# A nanobody against a Hyphomicrobium META domain

A proline in a surface loop is the landmark of this site on the META domain-containing protein from Hyphomicrobium. Its rigid ring follows a glycine, with strands and a helix nearby. All structures and binding effects described here are computed, and none comes from a laboratory measurement.

Target sequence: MRAFEYAAVTTLMALALSGPSASAEEDIQIAGVTWLAEDIGGAGVVDNVASTLVIDAAGRASGSGGCNRFNGMAKIEDAKIAFGPLATSRKMCPPAVMDQERKFLQALERTSSFEIEGTFLRLLGEDGVALLRLVKSE

Starting nanobody: QVQLQESGGGLVQAGGSLRLSCAASAALSSLDFTGWYRQAPGKERAAAAAAWNNGQDWAADSVKGRFTISRDNAKNTVYLQMNSLKPEDTAVYYCAALNFRRYGFSYWGQGTQVTVSS

The two are predicted to dock like this:
């Protein structure tokens, strides 16, 4: 019955990379930013018609569909995001603008997750299909 | 297609209460979001109170503690209990719902007027 030992082993590693990587948190990057749509469903956007999205820290979503302003709620959990019903004003615009607005708002309502890379945001449907590509604006 | 019909609006004195009802034509379990939006005179329609399918509730700061959303699955009805009503709560109230799965469609009721007299 002898015992043993010694020692010692410590210096293990560690941990401690207290160095923050320079990466920002994903949730902070999507909120507080104005996102401008560059592509809706693979079809681009109409010249001079801006479809925009802002999500605030309380989970409100707002912006312009192209003709009308909208607002609603967003729920964000990690890389998942869901939009509730989007209330809009009721202005009339030319058909191409109204078509972009409808497609943009429908894409928001079908979104289930997101990816951010640099100044770009992709909103993805449940199958992982890209529904929107947006760029940071300001 | 889900149809939503609001009822229970009306005229009430400040400090009073109302309960709004929203009857849905489909089982509430098929809806991932239910909520109440309101449009006050001269303002945009905005969310007042909502419930997500994971049980998470939300209420606007202006109505927190006064408005409570609930549901009765057997009646396919969503409720908004509004207490301690104030004149600034005067608005048309809309029930809204969404199914997130592959269709992503939102559904809206036609609205019910709530008027709070001072």
């Amino acid at each position: 019955m002898r015992a043993f030992e010694y020692a010692a082993v410590t210096t293990l590693m560690a941990l401690a990379l207290s160095g923050p990587s320079a990466s920002a948190e994903e949730d902070i990057q999507i909120a507080g930013v104005t996102w401008l749509a560059e592509d809706i469903g693979g079809a681009g956007v109409v010249d001079n018609v801006a479809s925009t999205l802002v999500i605030d820290a309380a989970g409100r979503a707002s912006g312009s569909g192209g003709c009308n302003r909208f607002n609603g709620m967003a729920k964000i959990e990690d890389a998942k995001i869901a939009f509730g019903p989007l209330a809009t004003s009721r202005k009339m615009c030319p058909p191409a603008v109204m078509d972009q607005e409808r497609k943009f708002l429908q894409a928001l309502e079908r979104t289930s997750s997101f990816e951010i890379e640099g100044t770009f945001l992709r909103l993805l449907g449940e199958d992982g299909v890209a529904l929107l590509r947006l760029v940071k604006s300001e | 297609q889900v149809q939503l019909q609001e009822s229970g609006g009306g005229l009430v004195q400040a400090g009073g209460s109302l309960r709004l009802s929203c009857a849905a034509s489909a089982a509430l379990s098929s809806l991932d979001f239910t909520g109440w939006y309101r449009q006050a005179p001269g303002k945009e329609r905005a969310a007042a109170a909502a419930a997500w399918n994971n049980g998470q509730d939300w209420a606007a700061d202006s109505v927190k503690g006064r408005f409570t959303i609930s549901r009765d699955n057997a009646k396919n009805t969503v409720y908004l209990q509004m207490n301690s009503l104030k004149p600034e709560d005067t608005a048309v109230y809309y029930c809204a719902a969404l199914n997130f799965r592959r269709y992503g469609f939102s559904y809206w009721g036609q609205g019910t007027q709530v008027t709070v007299s001072s």

Numbering runs sequentially along each chain and follows no antibody scheme. At the start, target Pro85 is surrounded by binder Phe33 in CDR1 (the first binding loop), Ala96, Leu98 and Ser106 in CDR3, and framework Tyr37 and Trp108. Each candidate makes one or two swaps in the template, the best nanobody so far, and is compared with it. Swaps carry forward only when a candidate becomes the template.

## Around the proline loop

What happens with Trp52→Asp in CDR2 and Gly104→His in CDR3? The candidate is predicted to bind far worse and has no reliable pose. In the template, Trp52 covers target Met73 to Lys75 and Ala82 to Gly84, while Gly104 only grazes target Glu109 and Arg110. A small, charged aspartate probably cannot replace that broad ring, though the histidine may contribute.

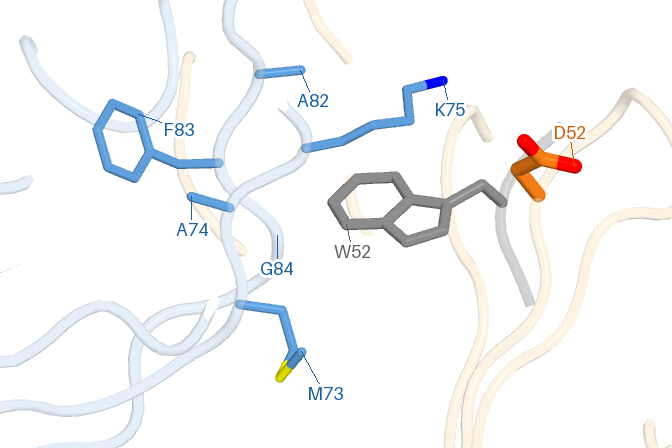
Trp52→Asp is laid onto the template's pose near target Met73, Lys75 and Phe83, with the old side chain gray, the new one orange and target residues blue. The close-ups each come from a single predicted structure, whose polar contacts are dashed; only those that persist from model to model count as bonds in the text.

How do Leu98→Arg and Arg102→Val, both in CDR3, fare? They are computed to be highly favorable, and this candidate becomes the template. Arg98 keeps leucine's contact with target Gly84 and Pro85, reaches target Glu109, and hydrogen-bonds to the backbones of target Phe83 and Glu109. Position 102 makes no lasting contact before or after, so the long, hydrogen-donating Arg98 is the likelier source of the gain.

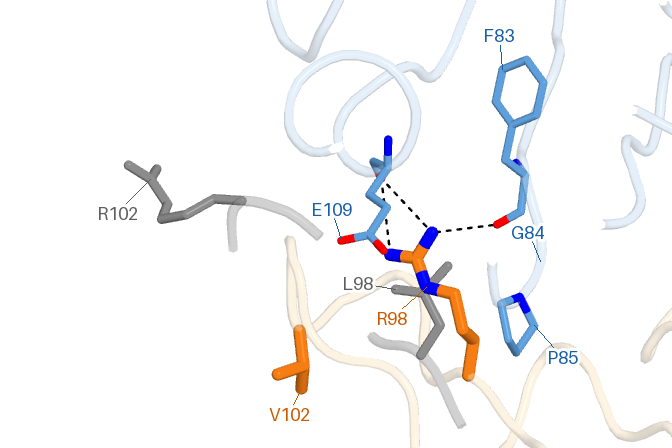
Leu98→Arg and Arg102→Val are shown with target Phe83, Gly84, Pro85 and Glu109.

What does Phe33→Ile do in CDR1? Predicted binding is worse. Both side chains touch target Met73, Gly84 and Pro85, and binder Ala47 even gains a backbone hydrogen bond to target Asn71. The contacts do not explain the loss, though a flat ring may fit this surface better than a branched chain.

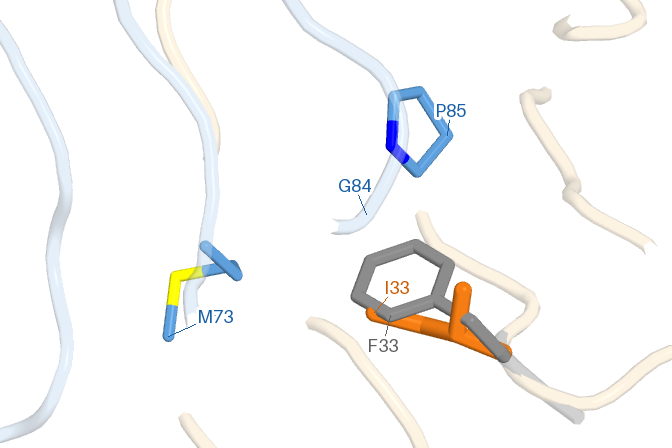
Phe33→Ile is shown beside target Met73, Gly84 and Pro85.

What follows from Ala50→Lys in CDR2 with Phe100→Tyr in CDR3? The pair is computed to be strongly unfavorable, leaving the pose uncertain. In the template, Ala50 has no consistent contact and Phe100 rests on target Ala82. There may be no room for a long, charged lysine, but the tyrosine's added hydroxyl cannot be ruled out.

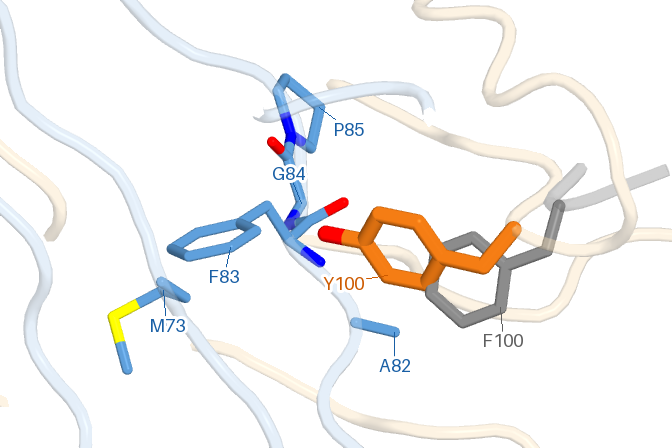
Phe100→Tyr is overlaid on the template's pose near target Ala82, Phe83 and Gly84.

How does CDR3 respond to Arg98→Phe and Ser106→Thr? This candidate is predicted to bind much worse, and its placement is unresolved. Phenylalanine cannot supply arginine's hydrogen bonds to the target backbone, a plausible cause. Threonine also adds a methyl group where Ser106 meets target Pro85.

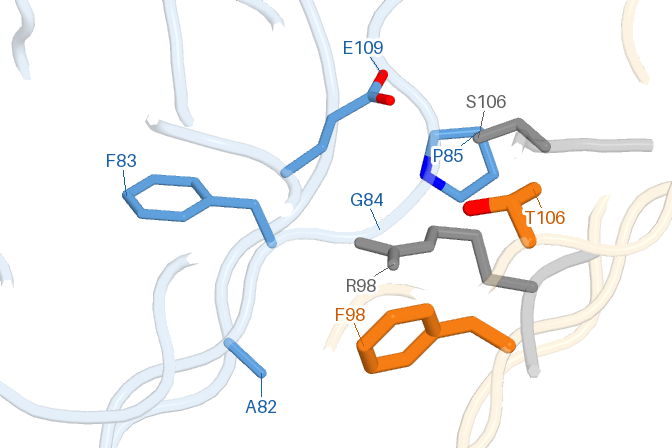
Arg98→Phe and Ser106→Thr appear with target Phe83, Pro85 and Glu109.

## Across the strands and the loop

What comes of Trp58→Leu in CDR2 with Ala96→Tyr in CDR3? The result is computed to be very unfavorable, with no dependable pose. Binder Trp58 lies against target Arg60 and Met73 and hydrogen-bonds to the backbone of target Ala58, which a leucine side chain cannot do. Ala96 touches target Pro85, where tyrosine may be too bulky. Either swap could be responsible.

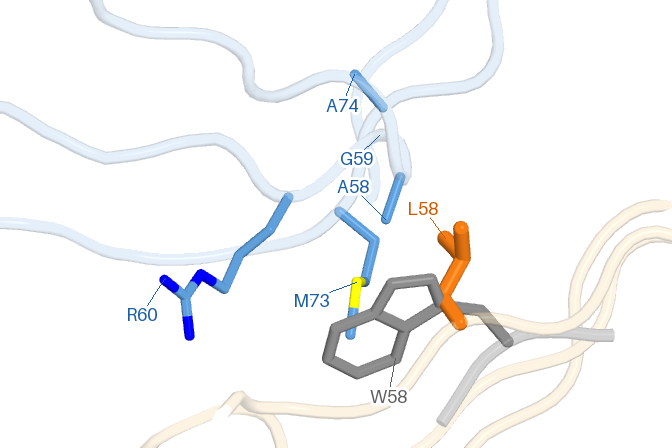
Trp58→Leu is shown near target Ala58, Arg60 and Met73.

And Phe33→Tyr together with Trp52→Glu? Binding is predicted to be far worse. Glu52 forms a salt bridge with target Lys75 but gives up tryptophan's contacts with target Met73, Ala74 and Gly84. Tyr33 stays on the proline loop and also loses target Met73. The new charge pair apparently cannot make up for the lost packing.

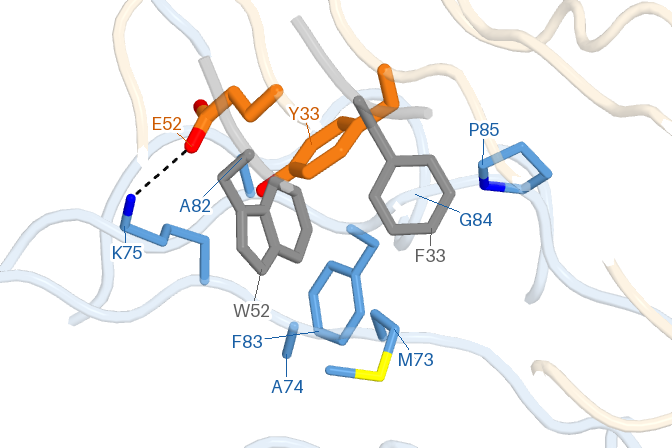
Trp52→Glu and Phe33→Tyr appear with target Met73, Lys75, Gly84 and Pro85.

What is the effect of Asn54→Glu in CDR2 with Arg98→Tyr? It is computed to be strongly unfavorable, and no trustworthy pose emerges. Asn54 hydrogen-bonds to target Glu77, which could repel an incoming glutamate. Tyrosine is also unlikely to reproduce Arg98's bonds to the target backbone, so both swaps are suspect.

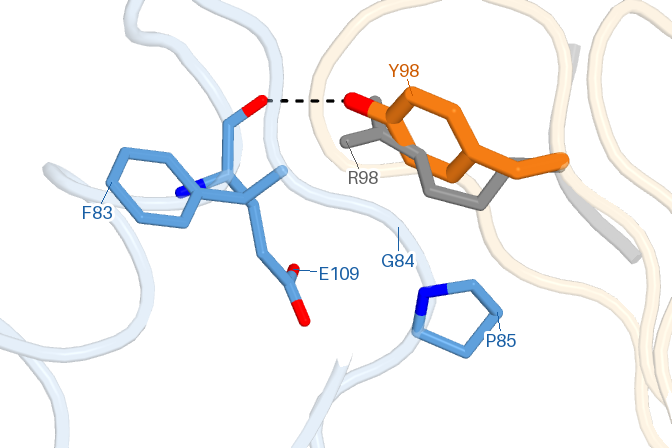
Arg98→Tyr is shown with target Phe83, Gly84, Pro85 and Glu109.

What if Arg98→Phe is paired with Ser106→Ala? This too is predicted to bind far worse, without a settled pose. Alanine trims the side chain beside target Pro85, whereas threonine enlarges it. The shared outcome points toward the loss of Arg98's hydrogen bonds, although that swap is not tested alone.

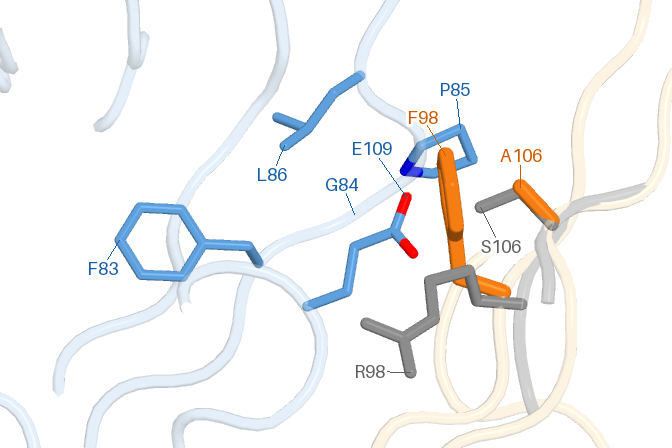
Arg98→Phe and Ser106→Ala are laid onto the template's pose by target Phe83, Pro85 and Glu109.

How do Phe33→Ile and Ala50→Leu behave together? They are computed to be unfavorable, and the nanobody sits differently. Ile33 keeps target Pro85 but trades target Met73 and Gly84 for Leu86 and Ala87, while Leu50 only brushes target Asn71 and Ala87. Since Ile33 alone keeps the original partners, bulk at position 50 may cause the shift.

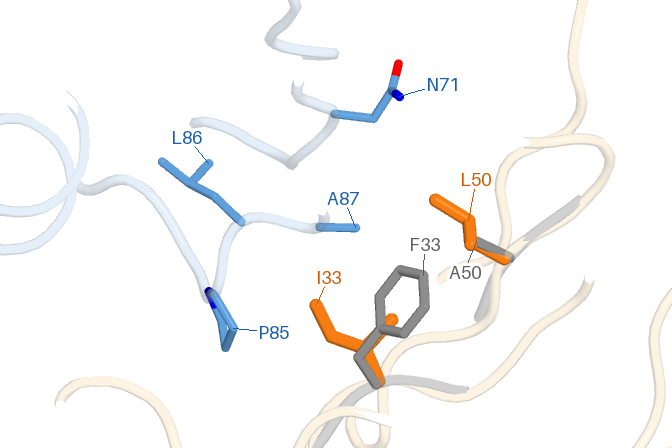
Phe33→Ile and Ala50→Leu appear near target Asn71 and Pro85 to Ala87, with the old binder laid onto the new pose.

## The helix edge

What do Tyr103→His and Ser106→Phe bring to CDR3? Predicted binding is about the same, so the template stays. Position 103 exchanges contact with target Arg110 for a hydrogen bond to target Glu126. Phe106 spreads across target Gly84, Pro85, Leu86 and Glu109, while binder Arg98 loses touch with that glycine. Gains and losses may cancel.

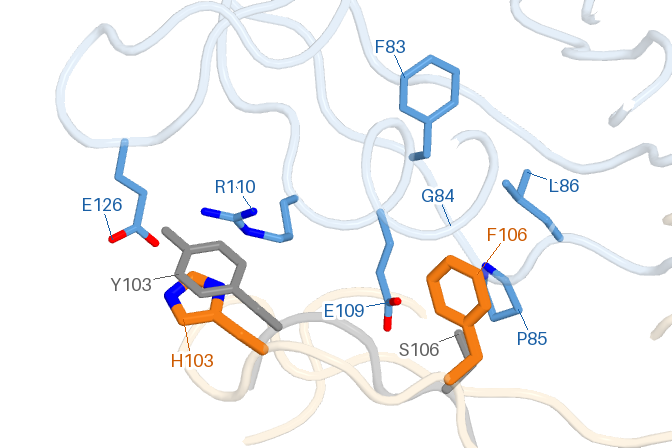
Ser106→Phe and Tyr103→His are shown with target Pro85, Glu109, Arg110 and Glu126.

## The strands facing CDR2

What does Trp58→Gln do on its own? It is predicted to bind better and gives the new template. Glutamine keeps the hydrogen bond to target Ala58 and the contact with target Met73, drops target Arg60, and adds a bond to the backbone of target Ala74. Binder Ala47 gains target Asn71 and Gly72, and binder Ala50 meets target Met73 as Phe33 leaves it. The slimmer amide may let the surfaces settle closer.

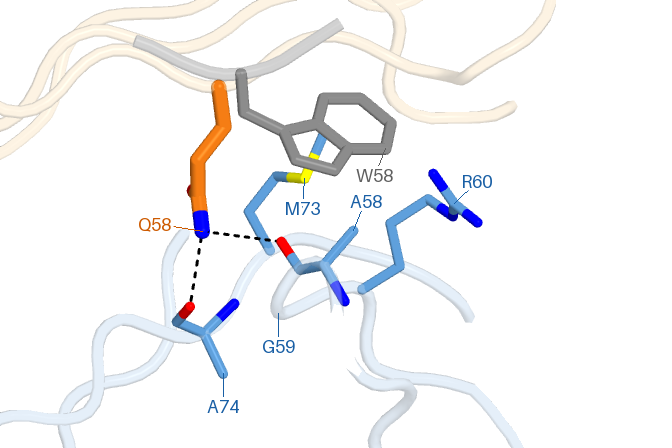
Trp58→Gln is shown among target Ala58, Arg60, Met73 and Ala74.

Where do Ala59→Tyr in CDR2 and Phe100→Leu lead? The pair is computed to be favorable and joins the template. Ala59 hardly reaches the target, whereas Tyr59 makes a backbone hydrogen bond to target Arg60. Leu100 preserves the contact with target Ala82, and binder Trp52 trades target Met73 for Gly84. The new bond may help, but neither swap is isolated.

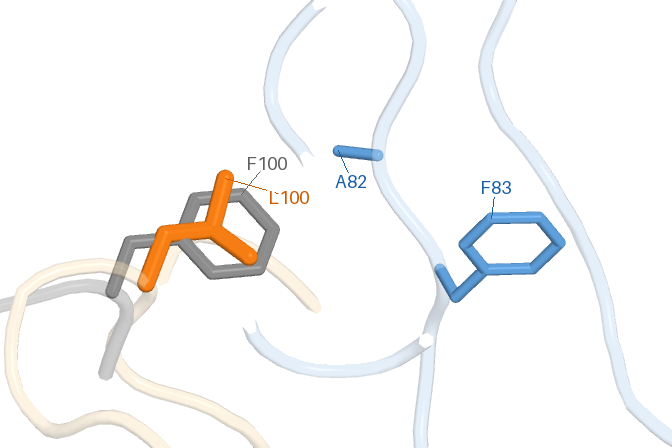
Phe100→Leu is shown beside target Ala82 and Phe83.

## From the rim to the proline

How does Tyr103→Gln compare? It is computed to be roughly neutral and is not kept. In this template, Tyr103 touches target Arg110 and hydrogen-bonds to target Glu126. Glutamine retains only the arginine contact, suggesting that the bond adds little, perhaps because water competes for it.

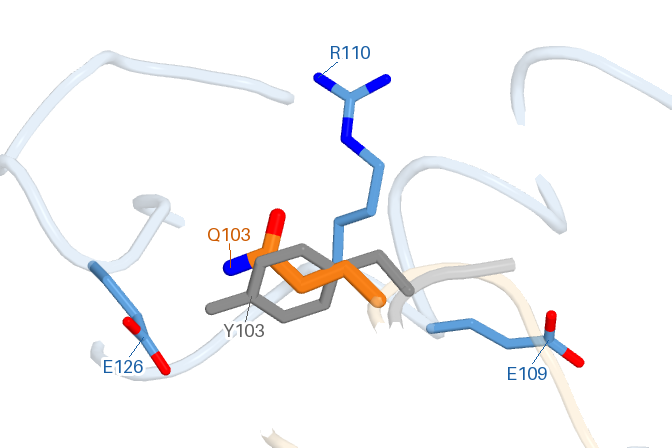
Tyr103→Gln appears with target Glu109, Arg110 and Glu126.

What about Phe33→Gly with Tyr59→Arg? The candidate is predicted to bind worse. Lacking a side chain, Gly33 scarcely reaches target Pro85. Arg59 loses the bond to target Arg60, and binder Asp61 loses its salbridge there, possibly because the arginines repel. A new salt bridge from binder Asp32 to target Lys75 apparently does not compensate.

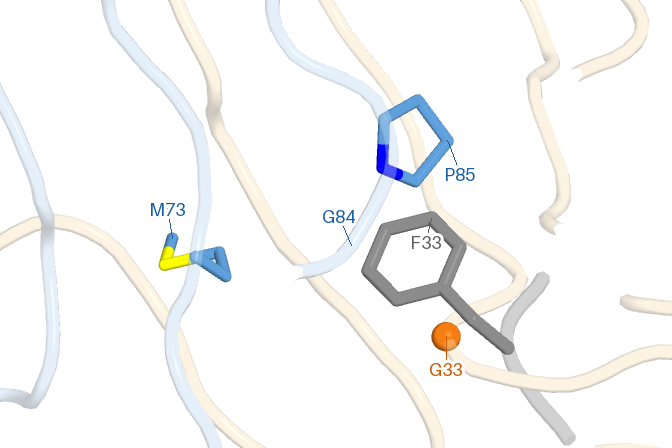
Phe33→Gly is shown with target Met73, Gly84 and Pro85.

What results from Leu100→Gly and Tyr103→Arg? Predicted binding is essentially unchanged, and the template stands. Gly100 lets go of target Ala82, and Arg103 keeps target Arg110 but not Glu126. Binder Arg98 loses its packing against the proline loop and its bond to target Glu109, which bonds to binder Ser106 instead. The contacts do not fully explain why this costs so little.

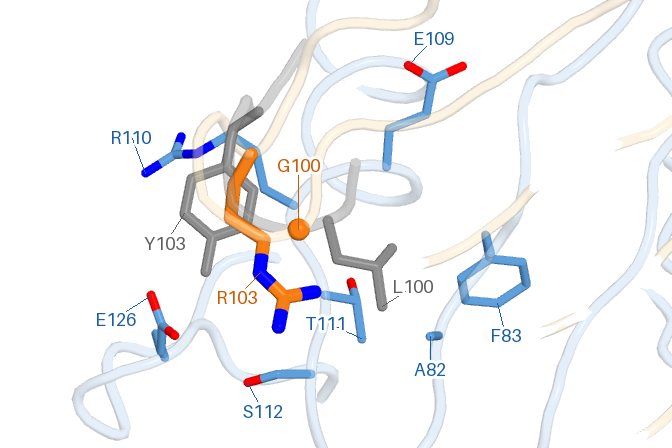
Tyr103→Arg and Leu100→Gly appear with target Ala82, Glu109, Arg110 and Glu126.

And Tyr103→Arg alone? It is computed to be about neutral, so tyrosine remains. Arginine lies against target Arg110 despite their like charges and leaves target Glu126, further suggesting that this position is permissive.

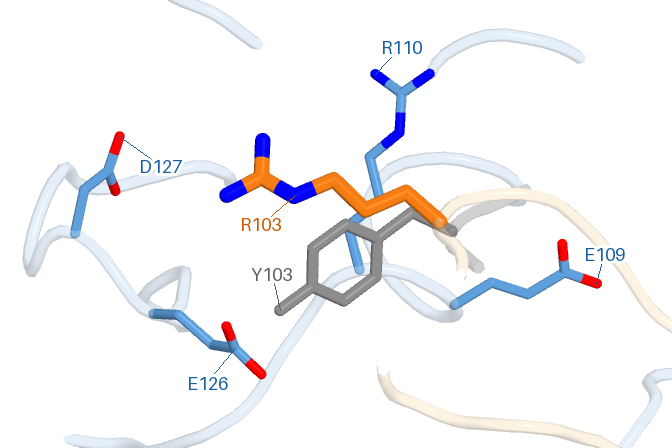
Tyr103→Arg is shown near target Glu109, Arg110 and Glu126.

How do Phe33→Trp and Gly104→Tyr turn out? They are predicted to make binding far worse. Tyr104 gains target Arg110 and a hydrogen bond to target Glu126, but Trp33 loses target Met73. Binder Glu44, Trp52 and Leu100 part from target Ser89, Gly84 and Ala82, respectively. Added bulk at either position may pry the surfaces apart.

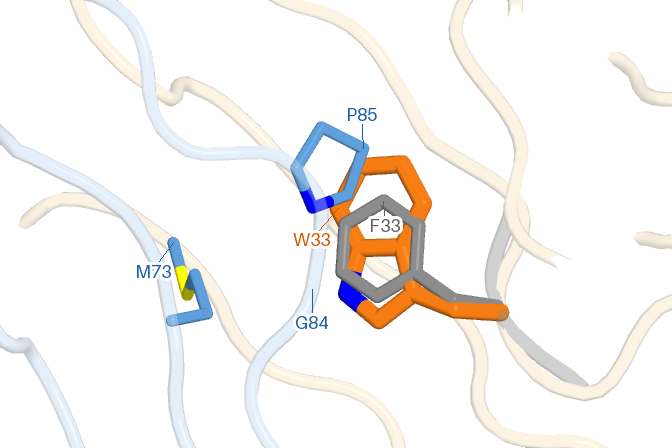
Phe33→Trp is shown against target Met73, Gly84 and Pro85.

## The whole interface

The best design carries Trp58→Gln, Ala59→Tyr, Leu98→Arg, Phe100→Leu and Arg102→Val. It is predicted to bind far better than the starting nanobody, and its interface is modelled with confidence.

Final nanobody: QVQLQESGGGLVQAGGSLRLSCAASAALSSLDFTGWYRQAPGKERAAAAAAWNNGQDQYADSVKGRFTISRDNAKNTVYLQMNSLKPEDTAVYYCAARNLRVYGFSYWGQGTQVTVSS

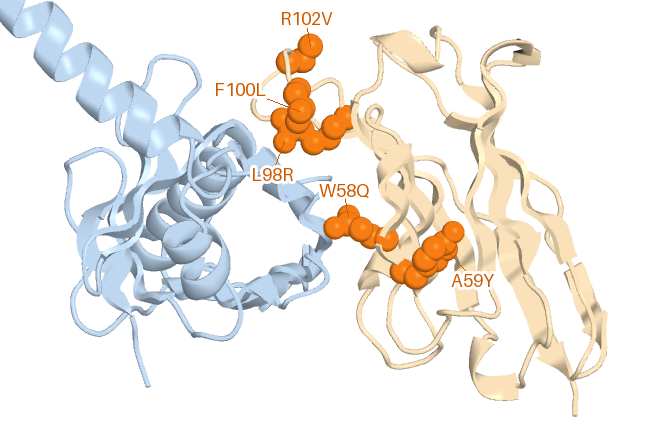
The final complex shows the target in pale blue, the binder in pale orange and the side chains that differ from the start as orange spheres.

The predictions favor a binder that surrounds target Pro85 with Phe33, Tyr37, Ala96, Arg98, Ser106 and Trp108 and hydrogen-bonds to the target's backbone. Arginine suits position 98, reaching target Phe83 and Glu109, and glutamine suits position 58, reaching target Ala58 and Ala74. Phenylalanine is preferred at 33 and a broad tryptophan ring at 52, while binder Tyr59 and Asp61 engage target Arg60. Binder position 103 accepts varied side chains, and 100 appears tolerant of smaller ones.

The predictions argue against isoleucine at binder position 33. On the less certain evidence of paired swaps, they also discourage acidic residues at 52, aromatic rings at 98, other replacements for Phe33, and large side chains in place of Ala50, Ala96 or Gly104. An extra salt bridge or a hydrogen bond at the rim is not expected to repay lost packing around the proline loop and target Met73.